Engineer: The target is ribosomal protein L7AE, from the large subunit in Clostridiaceae: MQNKFIQFLGIAKRSGNVCEGYNKTEEFIKLKKLSLVIMSKESSDNTKKKFKVYCEKFKVPIIEDYSKEELGAILGREEINIIGILDKKIGDRLLELNIEESN

The starting design is a 93-residue minibinder: SLAEAESEFIQEFVELLQILGEKVREAGDEEGARRLFDLAFEVFEPGPDEADLMRKARELARELVTNGEDRREFRRRWRRLKRAYRRVLRARQ

Computed backbone of the complex, before any changes:
Amino acid sequence: MQNKFIQFLGIAKRSGNVCEGYNKTEEFIKLKKLSLVIMSKESSDNTKKKFKVYCEKFKVPIIEDYSKEELGAILGREEINIIGILDKKIGDRLLELNIEESN
Amino acid sequence: SLAEAESEFIQEFVELLQILGEKVREAGDEEGARRLFDLAFEVFEPGPDEADLMRKARELARELVTNGEDRREFRRRWRRLKRAYRRVLRARQ
């Protein structure tokens, strides 16, 4: 069974709605351009702490359920720890799918 | 199972739309590509009208895909998508 969250994230990437990596995601969240942050399970404690503070401050939800390899594969990378989602509707749908896929 | 048939249908449909969207974008039609990606997002809406979405996808492909190689790719994937959809319909009976 293909994971719907992963498939939807792939569309978001190909349609230009994903920012990739620590620096770009930090920049965009401060500019209030993000609707969702996706952070790998393997992100360091310092990174997790920092982005959770940002997400609380800017009212951006955060998903932490995927490995860095799972996220990387979607984006055509070996791995990645942090991804930002721009479009609000896309971010909201990813949250819904994440809940659906976790059951 | 029904769940497996539905997952395969969604996968085939989304792959078809993403590939066409990329090729349309590579041909310089950003708005056409956006229309194809938007349709791919609709496949994931709750309770989609699958037949209507397939009809829209075929109409968009006819309108937007002009290259012969890309048309052949569309036809191959379209046949697979129809087969996947028939499996879903049978599983629902």

What does the site look like?

Analyst: Every structure and outcome here is a computed prediction, not a measurement. The target offers a mostly helical surface, where nonpolar Phe8, Ile11, Ala12 and Ile90 lie alongside positively charged Lys4, Arg14 and Arg93.

On the binder's first helix, Val14 and Gln18 rest against target Ile11, while Gln18, Glu22 and Arg25 engage target Arg14. The second helix brings Phe37, Ala40, Phe41 and Phe44 to the site. This design begins as the running best, and replacements carry forward only when a design improves on it.

Engineer: Tell me what Gln18Met with Phe37Met does to affinity for the target.

Analyst: The pair lowers predicted affinity. Binder Gln18 originally lies against target Ile11 and Arg14, and binder Phe37 against target Arg14 and Ser15. With flexible methionines replacing the amide and the ring, the binder cannot be placed reliably, so no new contacts explain the loss.

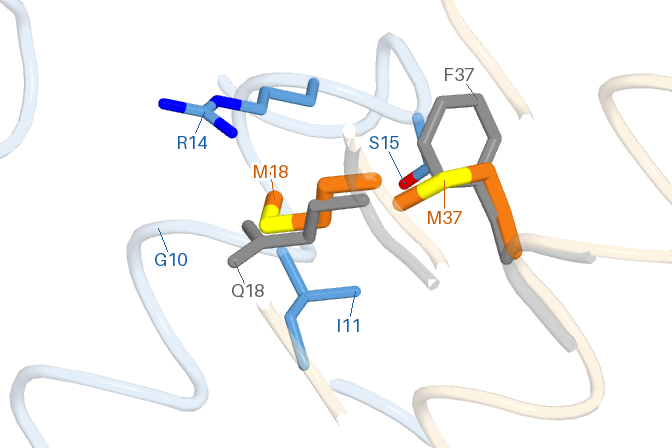
Gln18Met and Phe37Met, with old side chains gray, new ones orange, and target Gly10, Ile11, Arg14 and Ser15 blue. In every panel, a dashed line is a polar contact in that particular model; a bond that most other predictions lack is treated as absent in the text.

Engineer: Characterise the binding outcome of Val24Ile, Phe37Met and Phe44Ile.

Analyst: Predicted binding is about unchanged. Binder position 24 stays off the interface. Met37 leaves target Arg14 and reaches nonpolar Phe8, Ile11, Ala12 and Ile90, while Ile44 gives up target Gln7 and Ile11 but gains Leu97. Losses elsewhere, including binder Arg25's hydrogen bond, may offset the gains.

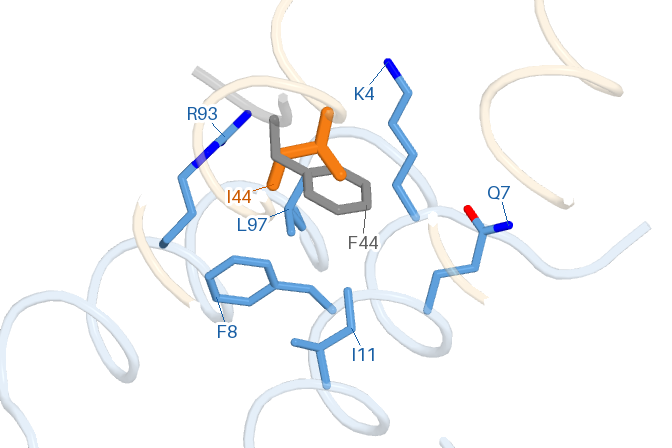
Phe44Ile beside target Lys4, Phe8, Arg93 and Leu97.

Engineer: Is it correct to say that the design with Ala3Gln, Glu22His and Ala40Leu outperforms the running best?

Analyst: No, it is predicted to underperform badly, with no dependable placement. Binder Ala3 has no steady contact to lose, but Glu22 forms a salt bridge with target Arg14, and Ala40 sits against target Ile11. Removing the charge or crowding that small position could each be responsible.

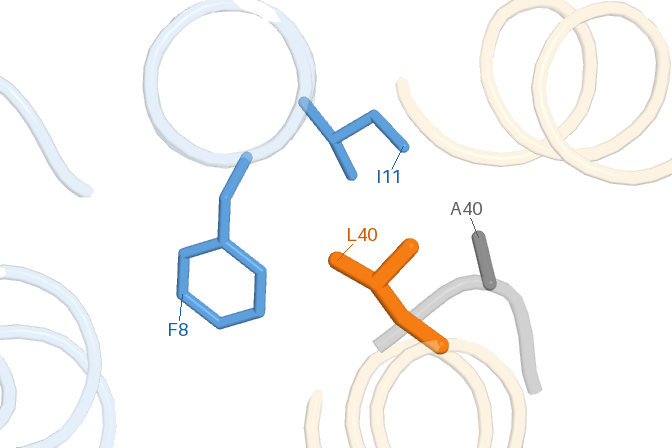
Ala40Leu with target Phe8 and Ile11.

Engineer: Tell me what Arg25Met and Pro46Glu do to affinity.

Analyst: They lower it sharply in the prediction, leaving the complex uncertain. Methionine cannot reproduce binder Arg25's hydrogen bond to the backbone of target Arg14. Binder Pro46 only grazes target Arg93, though replacing it might loosen its loop. The two effects cannot be separated.

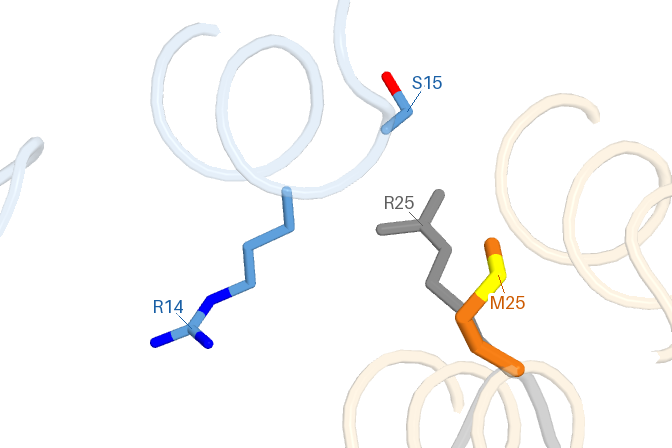
Arg25Met laid onto the earlier design's pose, near target Arg14 and Ser15.

Engineer: Characterise binding with Gln11Val, Gln18Arg and Phe44Ile.

Analyst: Modelled binding is severely impaired, and no clear arrangement emerges. Binder Gln11 is peripheral, whereas Phe44 covers target Lys4, Gln7, Phe8 and Ile11. Isoleucine at 44 has already appeared without an overall loss, so one suspect is binder Arg18, which would bring positive charge beside target Arg14.

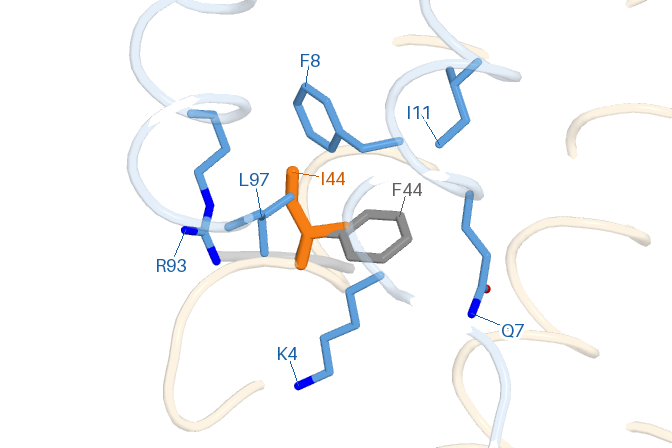
Phe44Ile overlaid on the earlier pose, with target Lys4, Gln7, Phe8 and Ile11.

Engineer: Does the design with Ser7Tyr, Arg25Gln and Phe41His outperform the running best?

Analyst: No, it is predicted to fall far behind. Binder Ser7 originally touches target Met1, and Phe41 nestles among target Phe8, Ile11, Ala12 and Ile90. More polar histidine may suit that patch poorly, and Gln25 may be too short for arginine's hydrogen bond, but the new geometry is too uncertain to tell.

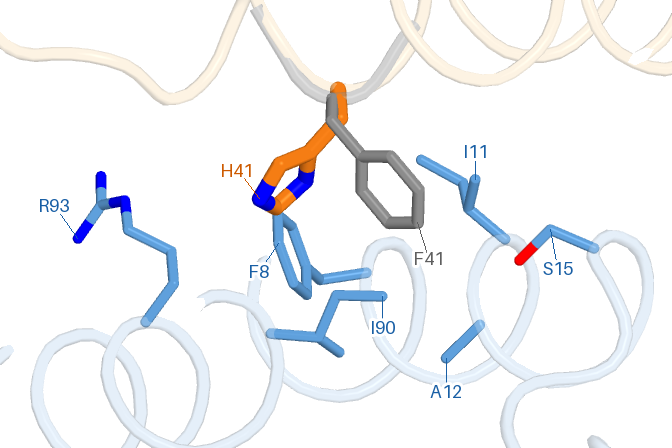
Phe41His overlaid on the earlier pose, among target Phe8, Ile11, Ala12 and Ile90.

Engineer: What do Gln11Phe, Val14Pro and Phe41Tyr do to affinity?

Analyst: They greatly lower predicted affinity, and the binder has no settled position. Proline probably distorts the first helix where binder Val14 meets target Ile11. Tyr41 also adds a hydroxyl at a nonpolar contact, and Phe11 adds bulk near target Gln2 and Gln7.

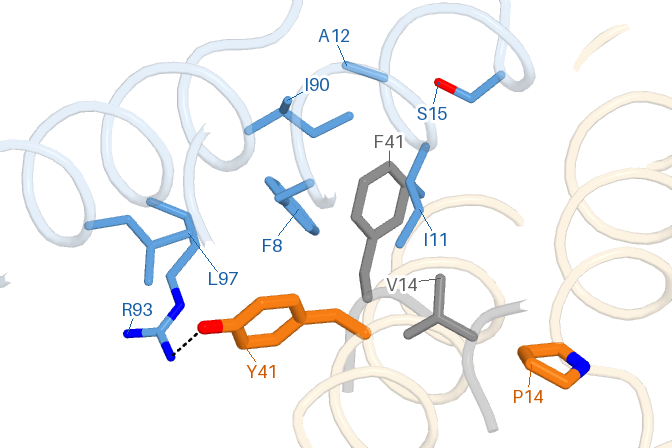
Phe41Tyr and Val14Pro with target Phe8, Ile11, Ala12 and Ile90.

Engineer: Characterise the outcome of Ser7Asn, Gln18Met and Phe44Lys.

Analyst: Computed binding is heavily impaired, with no trustworthy contacts. Lysine replaces the binder ring lying against target Phe8 and Ile11 with a positive charge near target Lys4 and Arg93. That looks unfavorable, although the two first-helix replacements may contribute.

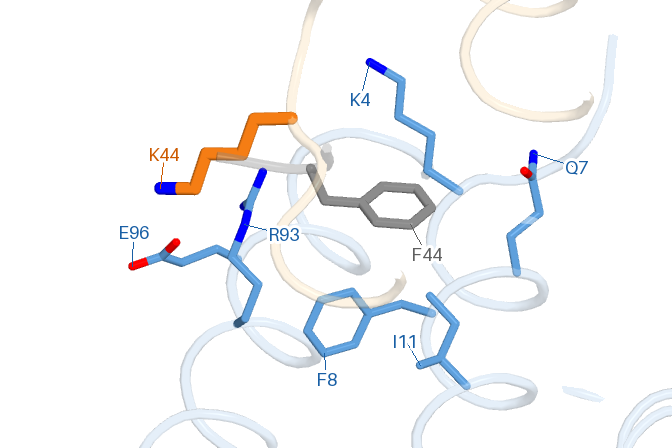
Phe44Lys laid onto the earlier pose, near target Lys4, Phe8, Ile11 and Arg93.

Engineer: Is it correct that Ile10Glu, Arg25Lys and Phe41Asp together beat the running best?

Analyst: No, the design is predicted to do far worse and cannot be positioned with confidence. Binder Ile10 only brushes target Lys4 and Gln7, and Lys25 preserves a positive charge. Aspartate at 41 is a drastic change, plausibly costing the ring's hydrophobic contacts, but it is not tested alone.

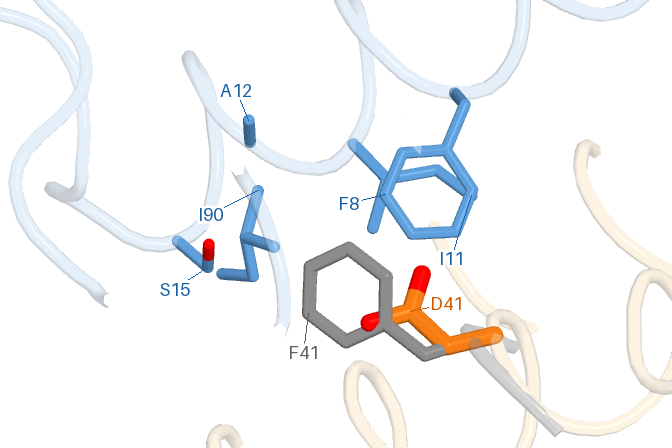
Phe41Asp overlaid on the earlier pose, with target Phe8, Ile11, Ala12 and Ile90.

Engineer: Tell me how Phe37Glu and Phe41Tyr affect affinity.

Analyst: Expected affinity drops steeply. Binder Phe37 lies against target Arg14, so glutamate might seem a natural partner, yet no reliable complex results. Making both second-helix positions more polar may weaken the face that covers the target's nonpolar patch.

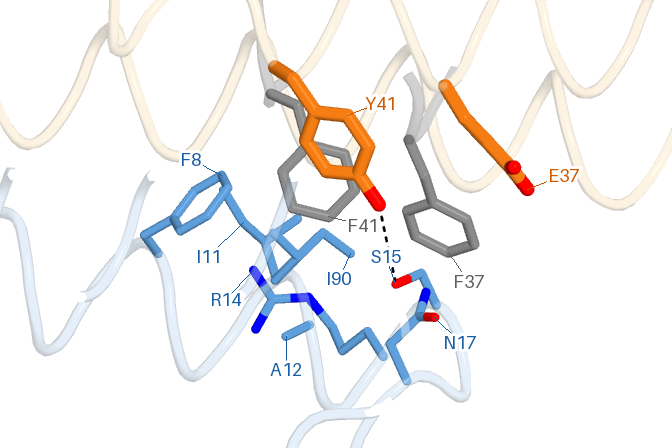
Phe41Tyr and Phe37Glu with target Phe8, Ile11, Arg14 and Ser15.

Engineer: Characterise binding with Ala3Phe, Glu22Tyr and Arg25Asp.

Analyst: It is predicted to be greatly impaired, with the arrangement unresolved. Binder position 3 starts outside the interface, but the other replacements remove the side chains that salt-bridge to target Arg14 and hydrogen-bond to its backbone. Losing both may release that edge of the site.

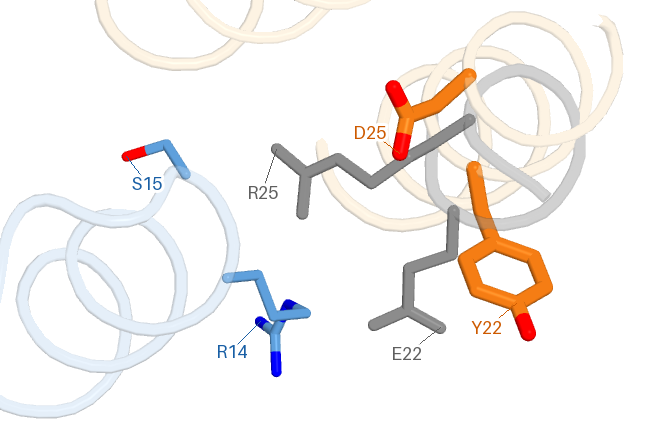
Glu22Tyr and Arg25Asp beside target Arg14 and Ser15.

Engineer: Does the design with Gln18Ile, Phe41Tyr and Glu45Val outperform the running best?

Analyst: No, it underperforms by a wide predicted margin, and its contacts are uncertain. On the binder, branched isoleucine may fit poorly against target Ile11 and Arg14, and valine removes a loop charge near target Arg93. Tyr41 again accompanies a loss, though never by itself.

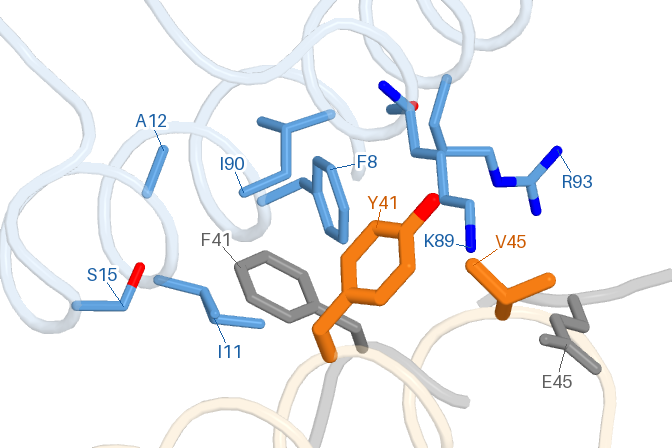
Phe41Tyr and Glu45Val with target Phe8, Lys89, Ile90 and Arg93.

Engineer: Tell me what Phe41Gly and Pro46Glu do to affinity.

Analyst: They lower modelled affinity a great deal, leaving no convincing placement. Glycine offers no side chain to target Phe8, Ile11, Ala12 and Ile90, and it tends to destabilise helices. Losing the binder's loop proline could add further flexibility.

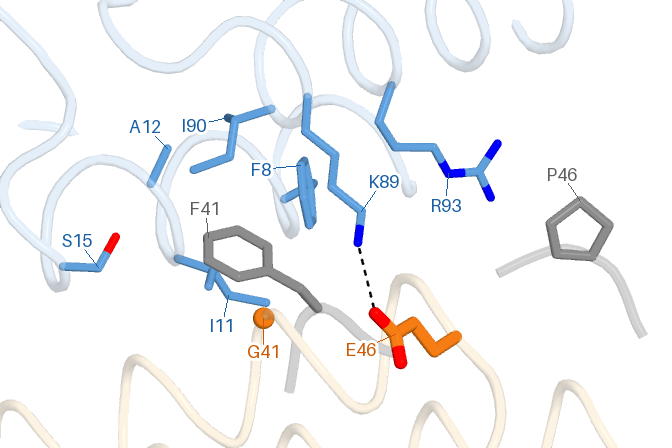
Phe41Gly and Pro46Glu with target Phe8, Ile11, Ile90 and Arg93.

Engineer: Characterise the binding outcome of Arg25Leu and Glu45Met.

Analyst: Predicted binding is essentially unchanged. Binder Leu25 loses the hydrogen bond to target Arg14's backbone, while Met45 reaches target Phe8 and Lys89, where glutamate merely skims Arg93. Binder Val14 and Gln18 also leave target Ile11. Gains and losses seem to balance, suggesting that the hydrogen bond is dispensable.

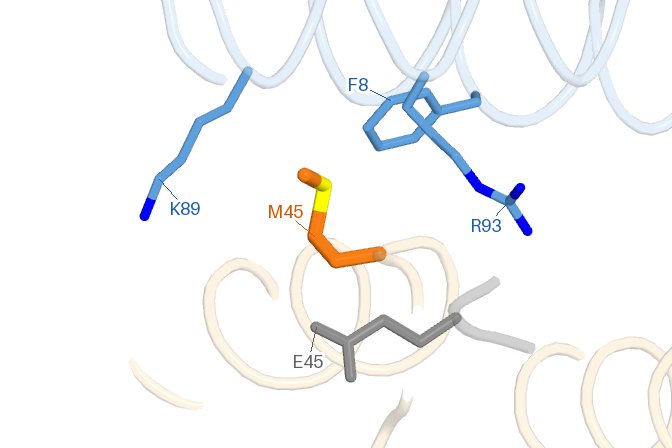
Glu45Met near target Phe8, Lys89 and Arg93.

Engineer: Is it correct that Gln18Met, Arg25Lys and Phe37Met together outperform the running best?

Analyst: Yes, by a large predicted margin, and this becomes the running best. The binder shifts. Met18 keeps target Ile11 and Arg14 and adds Gln7 and Gly10. Met37 leaves target Arg14 to span Phe8, Ile11, Ala12, Ser15 and Ile90, suggesting that a flexible nonpolar chain fits this surface well. Lys25 lacks arginine's hydrogen bond and only brushes target Lys13 and Arg14.

The same methionines fare worse with binder Arg25, so lysine makes the difference in this combination. It may permit the shift, since its own faint contacts do not explain the gain.

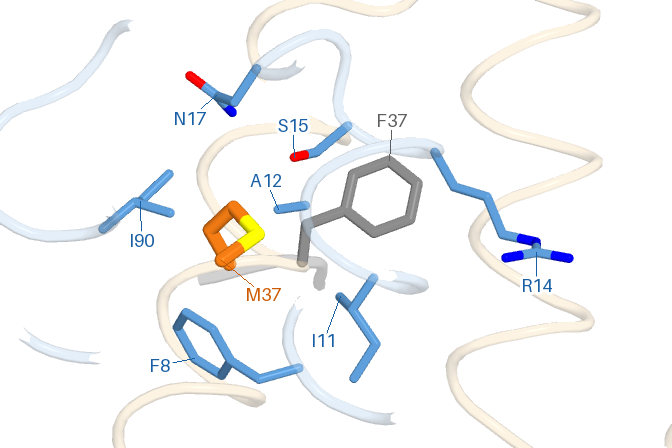
Phe37Met among target Phe8, Ile11, Ala12, Ser15 and Ile90.

Engineer: On that new background, what do Leu36Trp, Phe41Tyr and Phe44Arg do to affinity?

Analyst: They sharply lower predicted affinity, and the complex becomes ill defined. Binder Leu36 touches target Ile11, where tryptophan may be too large. Arg44 would put positive charge by target Lys4 and Phe8, while Tyr41 alters a ring now resting against target Phe8, Lys89, Ile90 and Arg93.

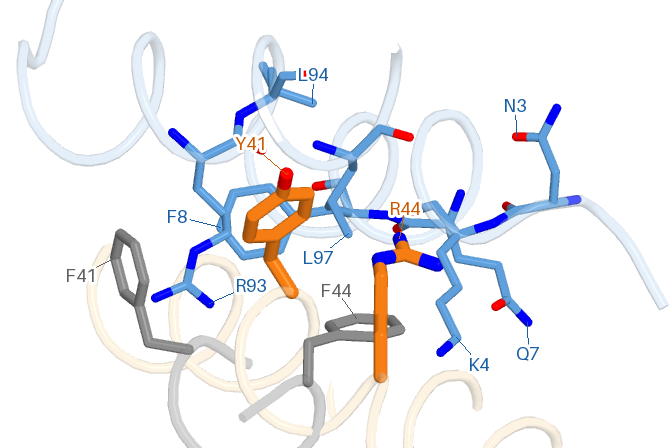
Phe41Tyr and Phe44Arg overlaid on the earlier pose, with target Lys4, Phe8 and Arg93.

Engineer: Characterise binding with Ala33Arg, Phe41Asp and Phe44Ile.

Analyst: Computed binding is about unchanged, so none carries forward. Binder Arg33 hydrogen-bonds to the backbone of target Ser15, a residue alanine simply touches. Ile44 adds target Leu97 and a backbone hydrogen bond to Lys4. Asp41 gives up target Phe8, Lys89 and Ile90 but forms a salt bridge with Arg93, which may partly compensate.

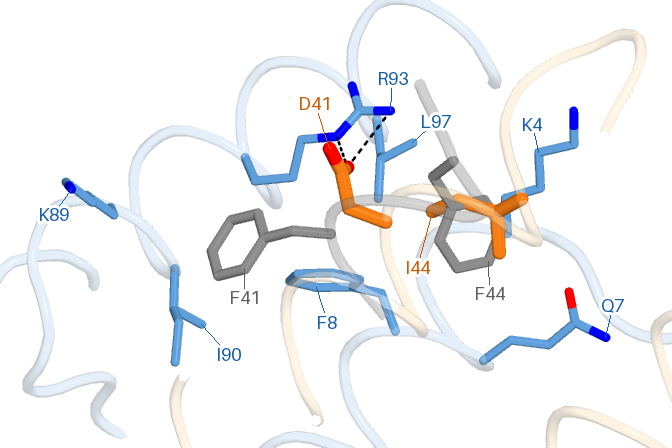
Phe44Ile and Phe41Asp with target Lys4, Phe8, Ile90, Arg93 and Leu97.

Engineer: Does the design with just Ala33Arg and Phe44Ile outperform the running best?

Analyst: Yes, it is predicted to bind better and becomes the running best. Binder Arg33 again bonds to target Ser15's backbone and also touches Asn17. Where phenylalanine lies against target Lys4 and Phe8, binder Ile44 meets target Phe8, Arg93 and Leu97, with a backbone hydrogen bond to Lys4. Neither replacement can be credited alone. The previous design differs only at binder position 41, so phenylalanine is favored over aspartate there, probably for its hydrophobic coverage.

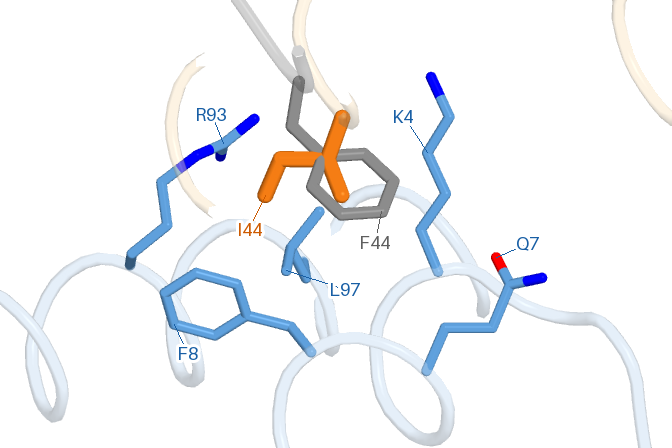
Phe44Ile beside target Lys4, Gln7, Phe8, Arg93 and Leu97.

Engineer: Tell me what Glu4Arg and Ile10Glu do to affinity.

Analyst: They leave predicted affinity about the same and are not kept. Binder position 4 makes no steady contact either way. Glu10 trades a faint contact with target Gln7 for a salt bridge to Lys4, perhaps worth little because water competes for exposed charges.

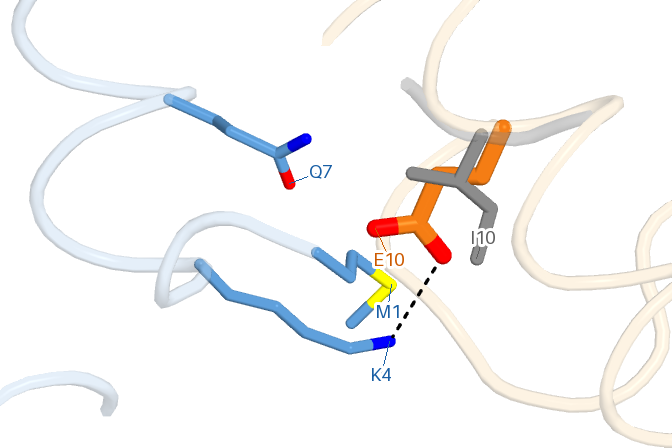
Ile10Glu near target Met1, Lys4 and Gln7.

Engineer: Which design is best overall?

Analyst: The one carrying Gln18Met, Arg25Lys, Ala33Arg, Phe37Met and Phe44Ile, which has a confidently modelled interface and far better predicted binding than the start: SLAEAESEFIQEFVELLMILGEKVKEAGDEEGRRRLMDLAFEVIEPGPDEADLMRKARELARELVTNGEDRREFRRRWRRLKRAYRRVLRARQ

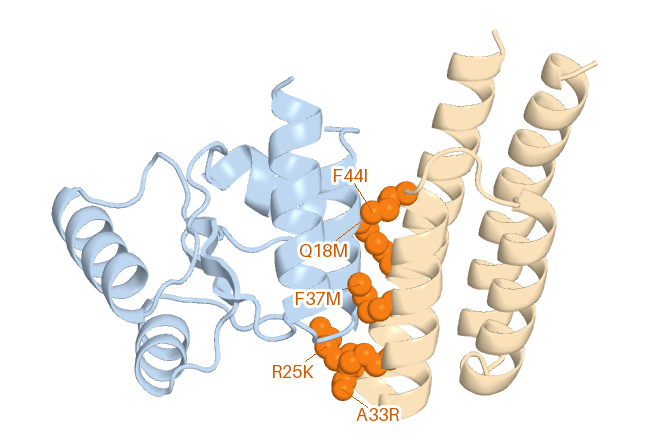
The final complex, with the target pale blue, the binder pale orange and side chains that differ from the start as orange spheres.

Engineer: What does this target want from a binder?

Analyst: The predictions favor a nonpolar centre over target Phe8, Ile11 and Ile90. Binder Val14, Leu17 and Met18 cover target Ile11 from the first helix. The second helix supplies flexible Met37, small Ala40, aromatic Phe41 and hydrophobic Ile44, all meeting target Phe8.

Around that centre they favor polar partners: binder Glu22 and Glu45 pair with target Arg14 and Arg93 respectively, binder Gln11 bonds to target Gln2, and binder Arg33 to target Ser15's backbone. Combinations matter, since the methionine pair helps with lysine at binder position 25 and hurts with arginine.

The predictions argue against replacing binder Phe41. More tentatively, because these replacements come in groups, they discourage positive charge at binder positions 18 and 44, extra bulk at 36 and 40, proline in the first helix, and losing the acid at 22.